# Nanobody design against a Kocuria MarR family regulator

The starting design is a 113-residue nanobody modelled against a MarR family winged helix-turn-helix transcriptional regulator from Kocuria.

Target sequence: MFVDLLLTAAREFHVCQGEDPGIIELTATETNVMRFLDSHPGATPSEAAAATGLRRSNLSAALRALEHKGLVERAGDDRDRRSVRLHPTPLAQTNLARLHALWRRALEEALEGDRSGLDEAVDLLARLEAGRARARTRSAGAP

Starting nanobody: QVQLVESGGGLVQPGRSLRLSCAASGYTGTIAYMAWYRQAPGKQRELVASIYLTGYTEYADSVKGRFTISRDNGKNTVYLQMNSLKPEDTAVYYCNVNAERYWGQGTQVTVSS

Predicted starting complex, target first:
């Protein structure tokens, strides 16, 4: 029940991007990459793949789409992709701010202004995220 | 961009206390999850304590009753009060925000006679 509701809610909040024609729509994968880069400007593709849990091919496709949308720039030596640094553009910062504002309004509307239980739900989701992240680190191994 | 700065580490004798702090700068809004991890030489990094938005806390069994995690949401700062320190607590202590997304550089804690 809980995980099904979580996935359904995530889809609903993702789909609402289309309600604002001023928003540059992102796929779920692109949103995850952009959230990471907003927090880590200048990250390498390898760092982004590790942080997002994406396979290299999926990350590369997302980065190409984000560059085409004008949301990500590459910096560094074009001949050595290992030295490439990824930066969100000013347009990306504006677009993320619009998305966050839209999501806040959609959440308030869905809850009809009643925020009871919301902080506890945030705690539960943060616990889930932390637990899943630790599990990925152990599975990546190694000593 | 988000930066985490730990402070308060040092060399202390067993039984003494230290207070670690970690300030997060460049983060907009209230942080949902803050934690302290530690890594001793040759060992894997382990969770020491975590604190959530509502004030719910979690502790490793090895530190329960001796360590207290707390937070100041106005300053986006997390603290670790470490009492009754033991040589086994010797490690580099790392601040973590948002489920292993942001890490500090670490502060050394050494408990030795």
């Amino acid at each position: 029940m809980f995980v099904d509701l979580l996935l359904t809610a995530a889809r609903e909040f993702h789909v609402c991007q289309g309600e604002d024609p001023g928003i540059i729509e992102l796929t779920a994968t692109e949103t995850n990459v952009m959230r990471f880069l907003d927090s880590h400007p200048g990250a390498t593709p390898s760092e982004a793949a590790a942080a997002t849990g994406l396979r290299r091919s999926n990350l590369s496709a997302a980065l190409r789409a984000l560059e085409h949308k004008g949301l990500v720039e590459r910096a560094g030596d074009d001949r050595d992709r290992r030295s490439v640094r990824l930066h969100p553009t000013p347009l990306a910062q504006t677009n993320l701010a619009r998305l966050h504002a839209l999501w806040r309004r959609a959440l308030e509307e869905a809850l009809e202004g009643d925020r009871s239980g919301l902080d506890e739900a945030v705690d539960l989701l943060a616990r889930l995220e932390a637990g899943r992240a630790r599990a990925r680190t152990r599975s990546a191994g190694a000593p | 961009q988000v930066q985490l700065v730990e402070s308060g580490g040092g060399l202390v004798q067993p039984g003494r206390s230290l207070r670690l702090s970690c300030a997060a700068s460049g983060y907009t809004g209230t942080i949902a999850y803050m934690a302290w991890y530690r890594q001793a030489p040759g060992k894997q990094r382990e969770l020491v304590a975590s604190i959530y938005l509502t004030g719910y806390t979690e502790y490793a069994d090895s530190v329960k009753g001796r360590f207290t995690i707390s937070r100041d949401n106005g300053k986006n700062t997390v603290y670790l009060q470490m009492n009754s320190l033991k040589p086994e607590d010797t490690a580099v202590y790392y601040c973590n925000v948002n489920a292993e997304r942001y890490w500090g550089q670490g502060t050394q804690v050494t408990v030795s006679s």

Numbering is sequential along each chain and follows no antibody scheme. All structures, and every gain, loss or tie described here, come from computation rather than measurement.

The nanobody lies along a helical stretch near the target's C-terminus. In CDR2, Tyr52, Leu53, Thr54, Tyr56 and Glu58 cover the target from Asp119 to Arg127, with hydrogen bonds to Asp123 and a salt bridge to Arg127. Tyr33 in CDR1 rests on target Ala130. CDR3 continues from target Glu129 to Thr137 and reaches a second patch around Ser39 and His40. Each variant is compared with the baseline, the best design up to that point.

## Tyr33Asp

Tyr33Asp ranks far worse, and the variant has no reliable docked position. The binder's tyrosine lies against target Ala130, whose methyl group suits a broad, mostly nonpolar partner. A short, charged aspartate probably covers it poorly and is costly to bury.

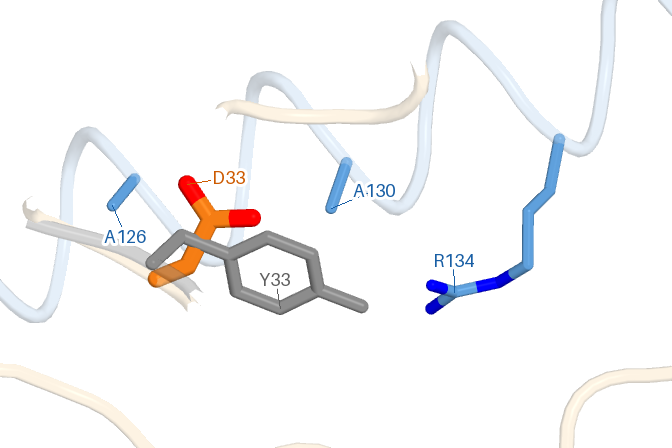
Tyr33Asp, with the old side chain in gray, the new one in orange and target Ala126, Ala130 and Arg134 in blue. These views use one predicted model apiece and draw its polar contacts as dashes; the discussion ignores those that don't recur across predictions.

## Leu53Ile and Tyr56Val

Together, Leu53Ile and Tyr56Val are predicted to be strongly deleterious, leaving the binding mode uncertain. In the baseline, Leu53 contacts target Asp119 and Val122, and Tyr56 lies against Arg127. Both replacements branch close to the backbone and may lack the necessary reach, but their effects cannot be separated.

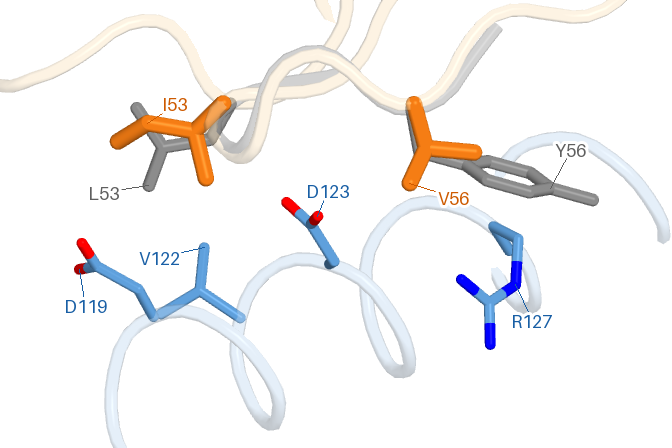
Leu53Ile and Tyr56Val with target Asp119, Val122, Asp123 and Arg127.

## Ala32Tyr

With Ala32Tyr, the nanobody is expected to be a stronger binder. Alanine only grazes target Val122 and Ala126, whereas tyrosine packs against both and hydrogen-bonds to Glu129. The ring appears to fill spare room over a nonpolar patch while placing its hydroxyl by an acid. The binder's framework Leu47 also gains contact with target Arg134. This variant becomes the baseline.

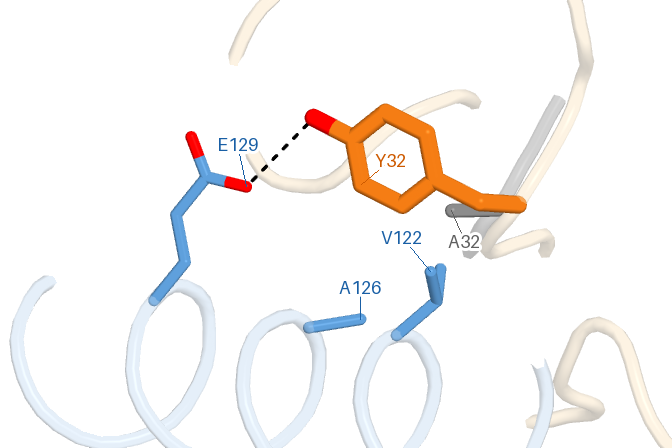
Ala32Tyr with target Val122, Ala126 and Glu129.

## Tyr52Ala

The Tyr52Ala variant ranks far below the baseline and cannot be placed with confidence. The binder's tyrosine spans target Asp123, Ala126 and Arg127, about a turn of helix. A methyl group would likely leave a gap in the middle of the interface.

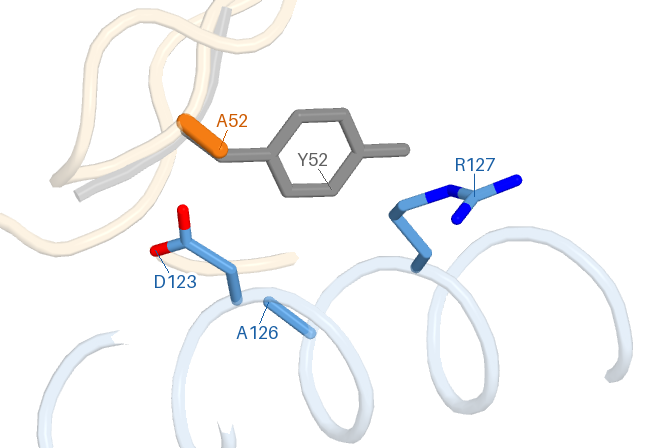
Tyr52Ala with target Asp123, Ala126 and Arg127.

## Tyr102Asn

Tyr102Asn is predicted to be neutral and is not kept. The tyrosine's packing and hydrogen bond with target Ser39 disappear, and asparagine finds no lasting partner. Neighboring Glu100 and Arg101 also lose contacts. New ones may compensate: binder Val2 and Glu100 engage target His40, and Thr28 hydrogen-bonds to the backbone of Asp38.

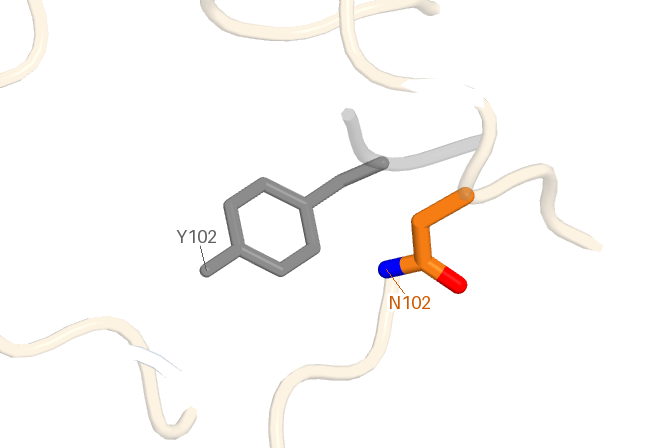
Tyr102Asn, with the old binder laid onto the new pose and no target residue near enough to draw.

## Tyr102Pro

Tyr102Pro ranks worse. Proline gives up target Ser39 and only brushes His40. The nanobody shifts, losing the hydrogen bond from its Tyr37 to target Arg134 and the packing of Glu100 against Ala133. Since asparagine is tolerated here, proline's restricted backbone is a likelier cause than the missing aromatic ring.

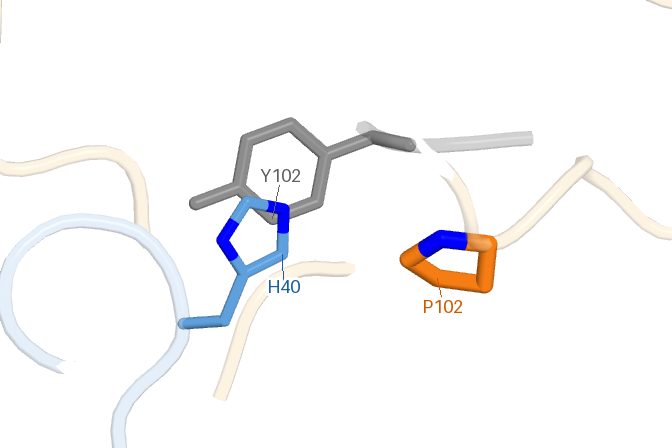
Tyr102Pro near target His40, with the old binder laid onto the new pose.

## Arg101His

Arg101His leaves the ranking essentially unchanged, so the baseline stands. The binder's arginine sits near the like charge of target Arg35 and makes a backbone hydrogen bond to His40. Histidine keeps that bond, removes the charge pairing and hydrogen-bonds to Glu129. The contacts look better, yet bring no clear gain.

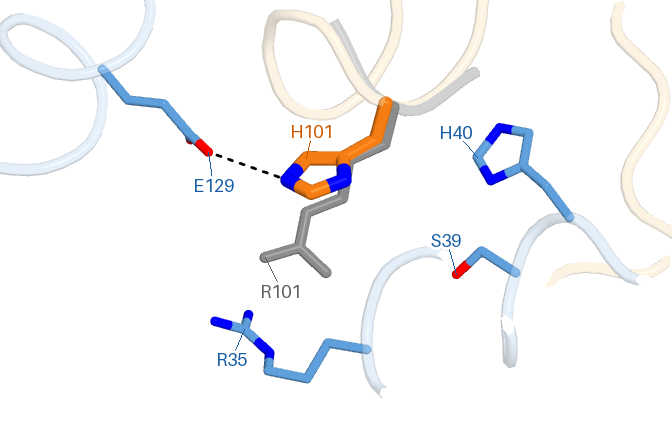
Arg101His with target Arg35, Ser39, His40 and Glu129.

## Ala99Tyr

A much weaker binder is expected from Ala99Tyr. Tyrosine touches target Glu129 and Ala130 just as alanine does, but the nanobody moves. Binder Tyr33 comes off Ala130, and both Tyr37 and Leu47 lose Arg134. The larger side chain seems to wedge apart surfaces that already fit closely.

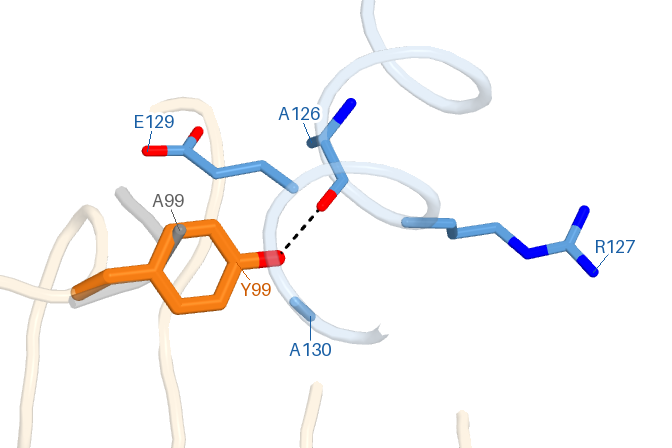
Ala99Tyr with target Ala126, Arg127, Glu129 and Ala130.

## Leu53Ile and Thr54Arg

The combination of Leu53Ile and Thr54Arg ranks far worse, with no dependable pose. In the baseline, both binder positions make backbone hydrogen bonds to target Asp123, while Thr54 also bonds through its side chain and contacts Asp119 and Glu120. Arginine complements these acids in charge but may be too long to fit. The isoleucine could equally be responsible.

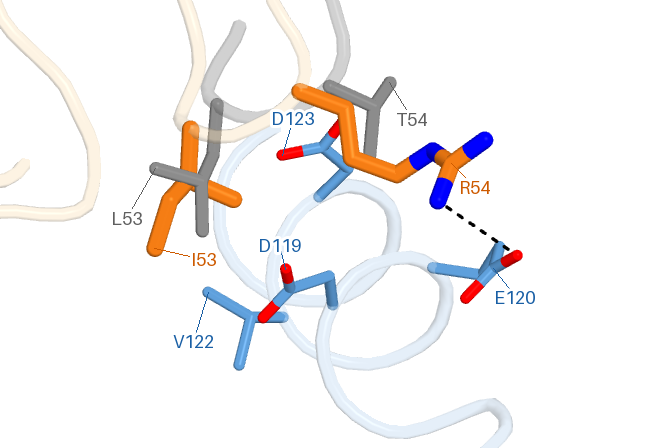
Leu53Ile and Thr54Arg with target Asp119, Glu120, Val122 and Asp123.

## Leu53Ala and Thr54Ile

Leu53Ala with Thr54Ile is predicted to be highly deleterious, and no convincing complex emerges. Alanine removes most of the side chain that meets target Val122. Isoleucine keeps threonine's branching but has no hydroxyl for Asp123. Either loss could unsettle this part of CDR2.

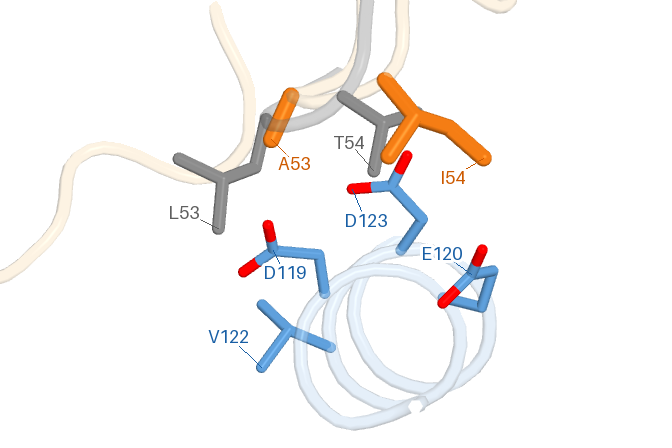
Leu53Ala and Thr54Ile with target Asp119, Glu120, Val122 and Asp123.

## Tyr52Lys

Tyr52Lys is expected to make a far weaker binder, whose placement is unresolved. Lysine could in principle pair with target Asp123, but it offers no flat face to Ala126 and would bring positive charge near Arg127. Taken with the alanine result, this suggests that the site needs the ring's breadth.

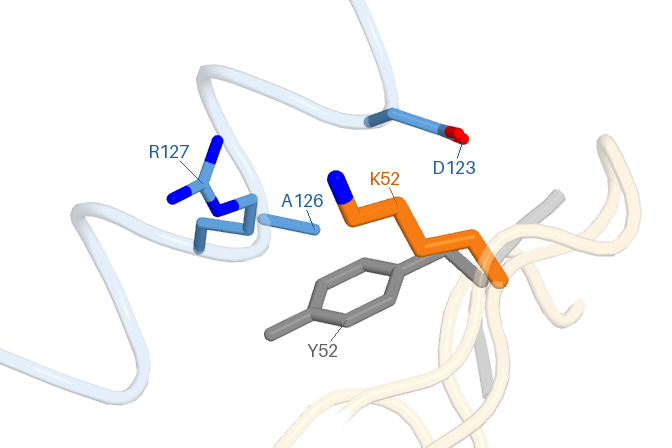
Tyr52Lys laid onto the baseline pose, with target Asp123, Ala126 and Arg127.

## Arg101Glu

The charge reversal Arg101Glu ranks about level with the baseline and is not adopted. Glutamate retains the backbone bond to target His40 and adds packing and a hydrogen bond with Ser39. As with histidine, removing the positive charge near target Arg35 makes little difference, so that repulsion is probably minor.

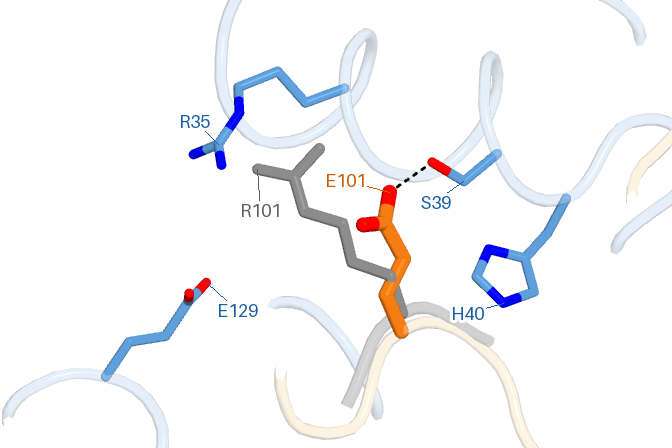
Arg101Glu with target Arg35, Ser39, His40 and Glu129.

## Tyr32Asn

Tyr32Asn ranks far worse. Asparagine makes only glancing contact with target Val122 and Ala126 and loses the bond to Glu129, while binder Arg101 loses its backbone bond to His40. Asparagine resembles the original alanine in its sparse contacts, supporting the view that this position needs bulk and reach.

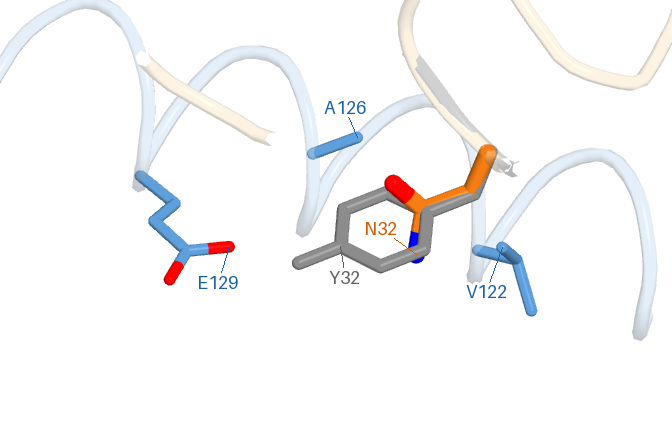
Tyr32Asn with target Val122, Ala126 and Glu129.

## Tyr52Phe and Leu53Asp

Pairing Tyr52Phe with Leu53Asp is predicted to be severely deleterious, and the docking becomes unreliable. Phenylalanine preserves the ring that covers target Ala126 and Arg127. Aspartate replaces a nonpolar contact with Val122 and would put negative charge near Asp119 and Asp123. That makes it the likelier cause, although phenylalanine is untested alone.

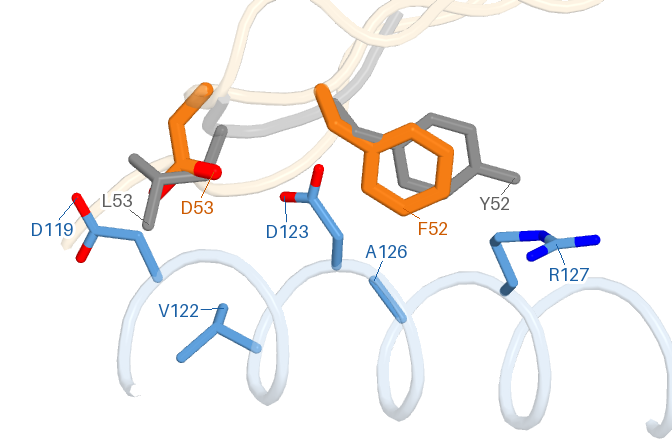
Tyr52Phe and Leu53Asp laid onto the baseline pose, with target Asp119, Val122, Asp123, Ala126 and Arg127.

## Tyr33Lys and Tyr56Thr

The variant carrying Tyr33Lys and Tyr56Thr falls far down the ranking and has no well-defined pose. It removes the binder's rings from target Ala130 and Arg127 at once. The result fits the earlier sensitivity to charge at position 33, though threonine's shorter reach may contribute.

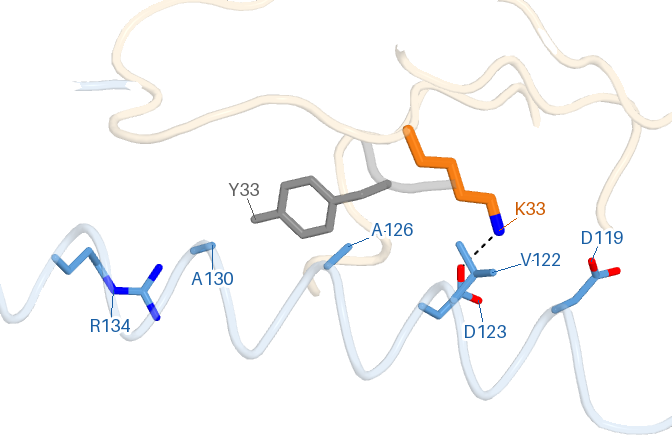
The Tyr33Lys mutation of this pair, with target residues including Ala126, Ala130 and Arg134.

## Glu100Asp and Arg101Val

Glu100Asp together with Arg101Val is predicted to be beneficial and becomes the baseline. Binder position 100 leaves target Ala133 to pack against and hydrogen-bond with His40. Valine gives up arginine's backbone bond to His40 and its proximity to Arg35, settling against Phe36 and Ala51. This nonpolar contact, which neither histidine nor glutamate makes, may help, but neither mutation can be credited alone. The gain comes despite binder Tyr56 losing its packing on Arg127 and Tyr102 its packing on Ser39.

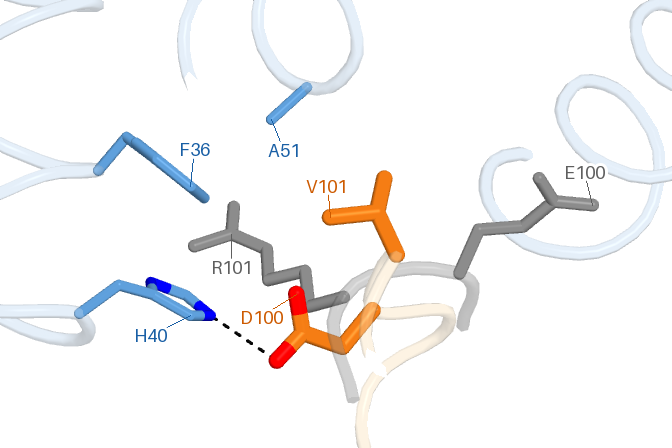
Glu100Asp and Arg101Val with target Phe36, His40 and Ala51, the old binder laid onto the new pose.

## The final design

The best design carries Ala32Tyr, Glu100Asp and Arg101Val. It ranks far better than the start, and its predicted interface is of moderate confidence.

Final sequence: QVQLVESGGGLVQPGRSLRLSCAASGYTGTIYYMAWYRQAPGKQRELVASIYLTGYTEYADSVKGRFTISRDNGKNTVYLQMNSLKPEDTAVYYCNVNADVYWGQGTQVTVSS

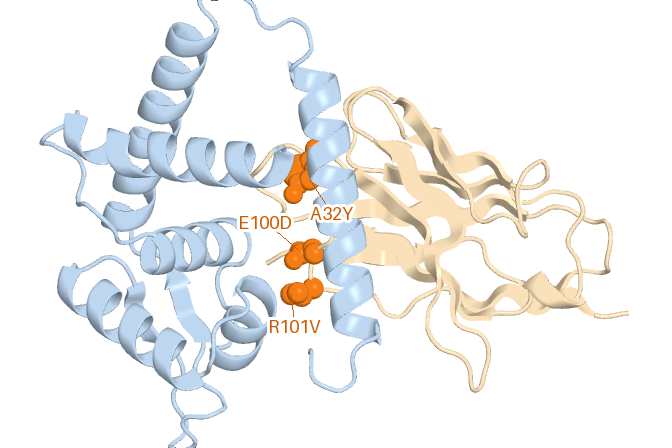
The final complex, with the target in pale blue, the binder in pale orange and the mutated side chains as orange spheres.

## What the target wants from a binder

The predictions favor broad side chains over the target's Val122, Ala126 and Ala130, supplied by tyrosines at binder positions 32, 33 and 52. Tyr32 also reaches Glu129, and a small residue at 99 appears to let the surfaces close. Leu53 and Thr54 are best retained for their packing and hydrogen bonds around target Asp123, although they were changed only in paired mutations. Binder Glu58 pairs with target Arg127, and framework Tyr37 and Leu47 meet Arg134, but none of these was varied.

The end of CDR3 is more adaptable. The favored combination puts Asp100 against target His40 and nonpolar Val101 against Phe36 and Ala51, with Tyr102 contacting His40 and Glu47. Changing the charge at 101 alone offers little.

The predictions argue against small or charged replacements for the central tyrosines, bulk at 99, proline at 102, and an added charge justified only by opposite charges nearby.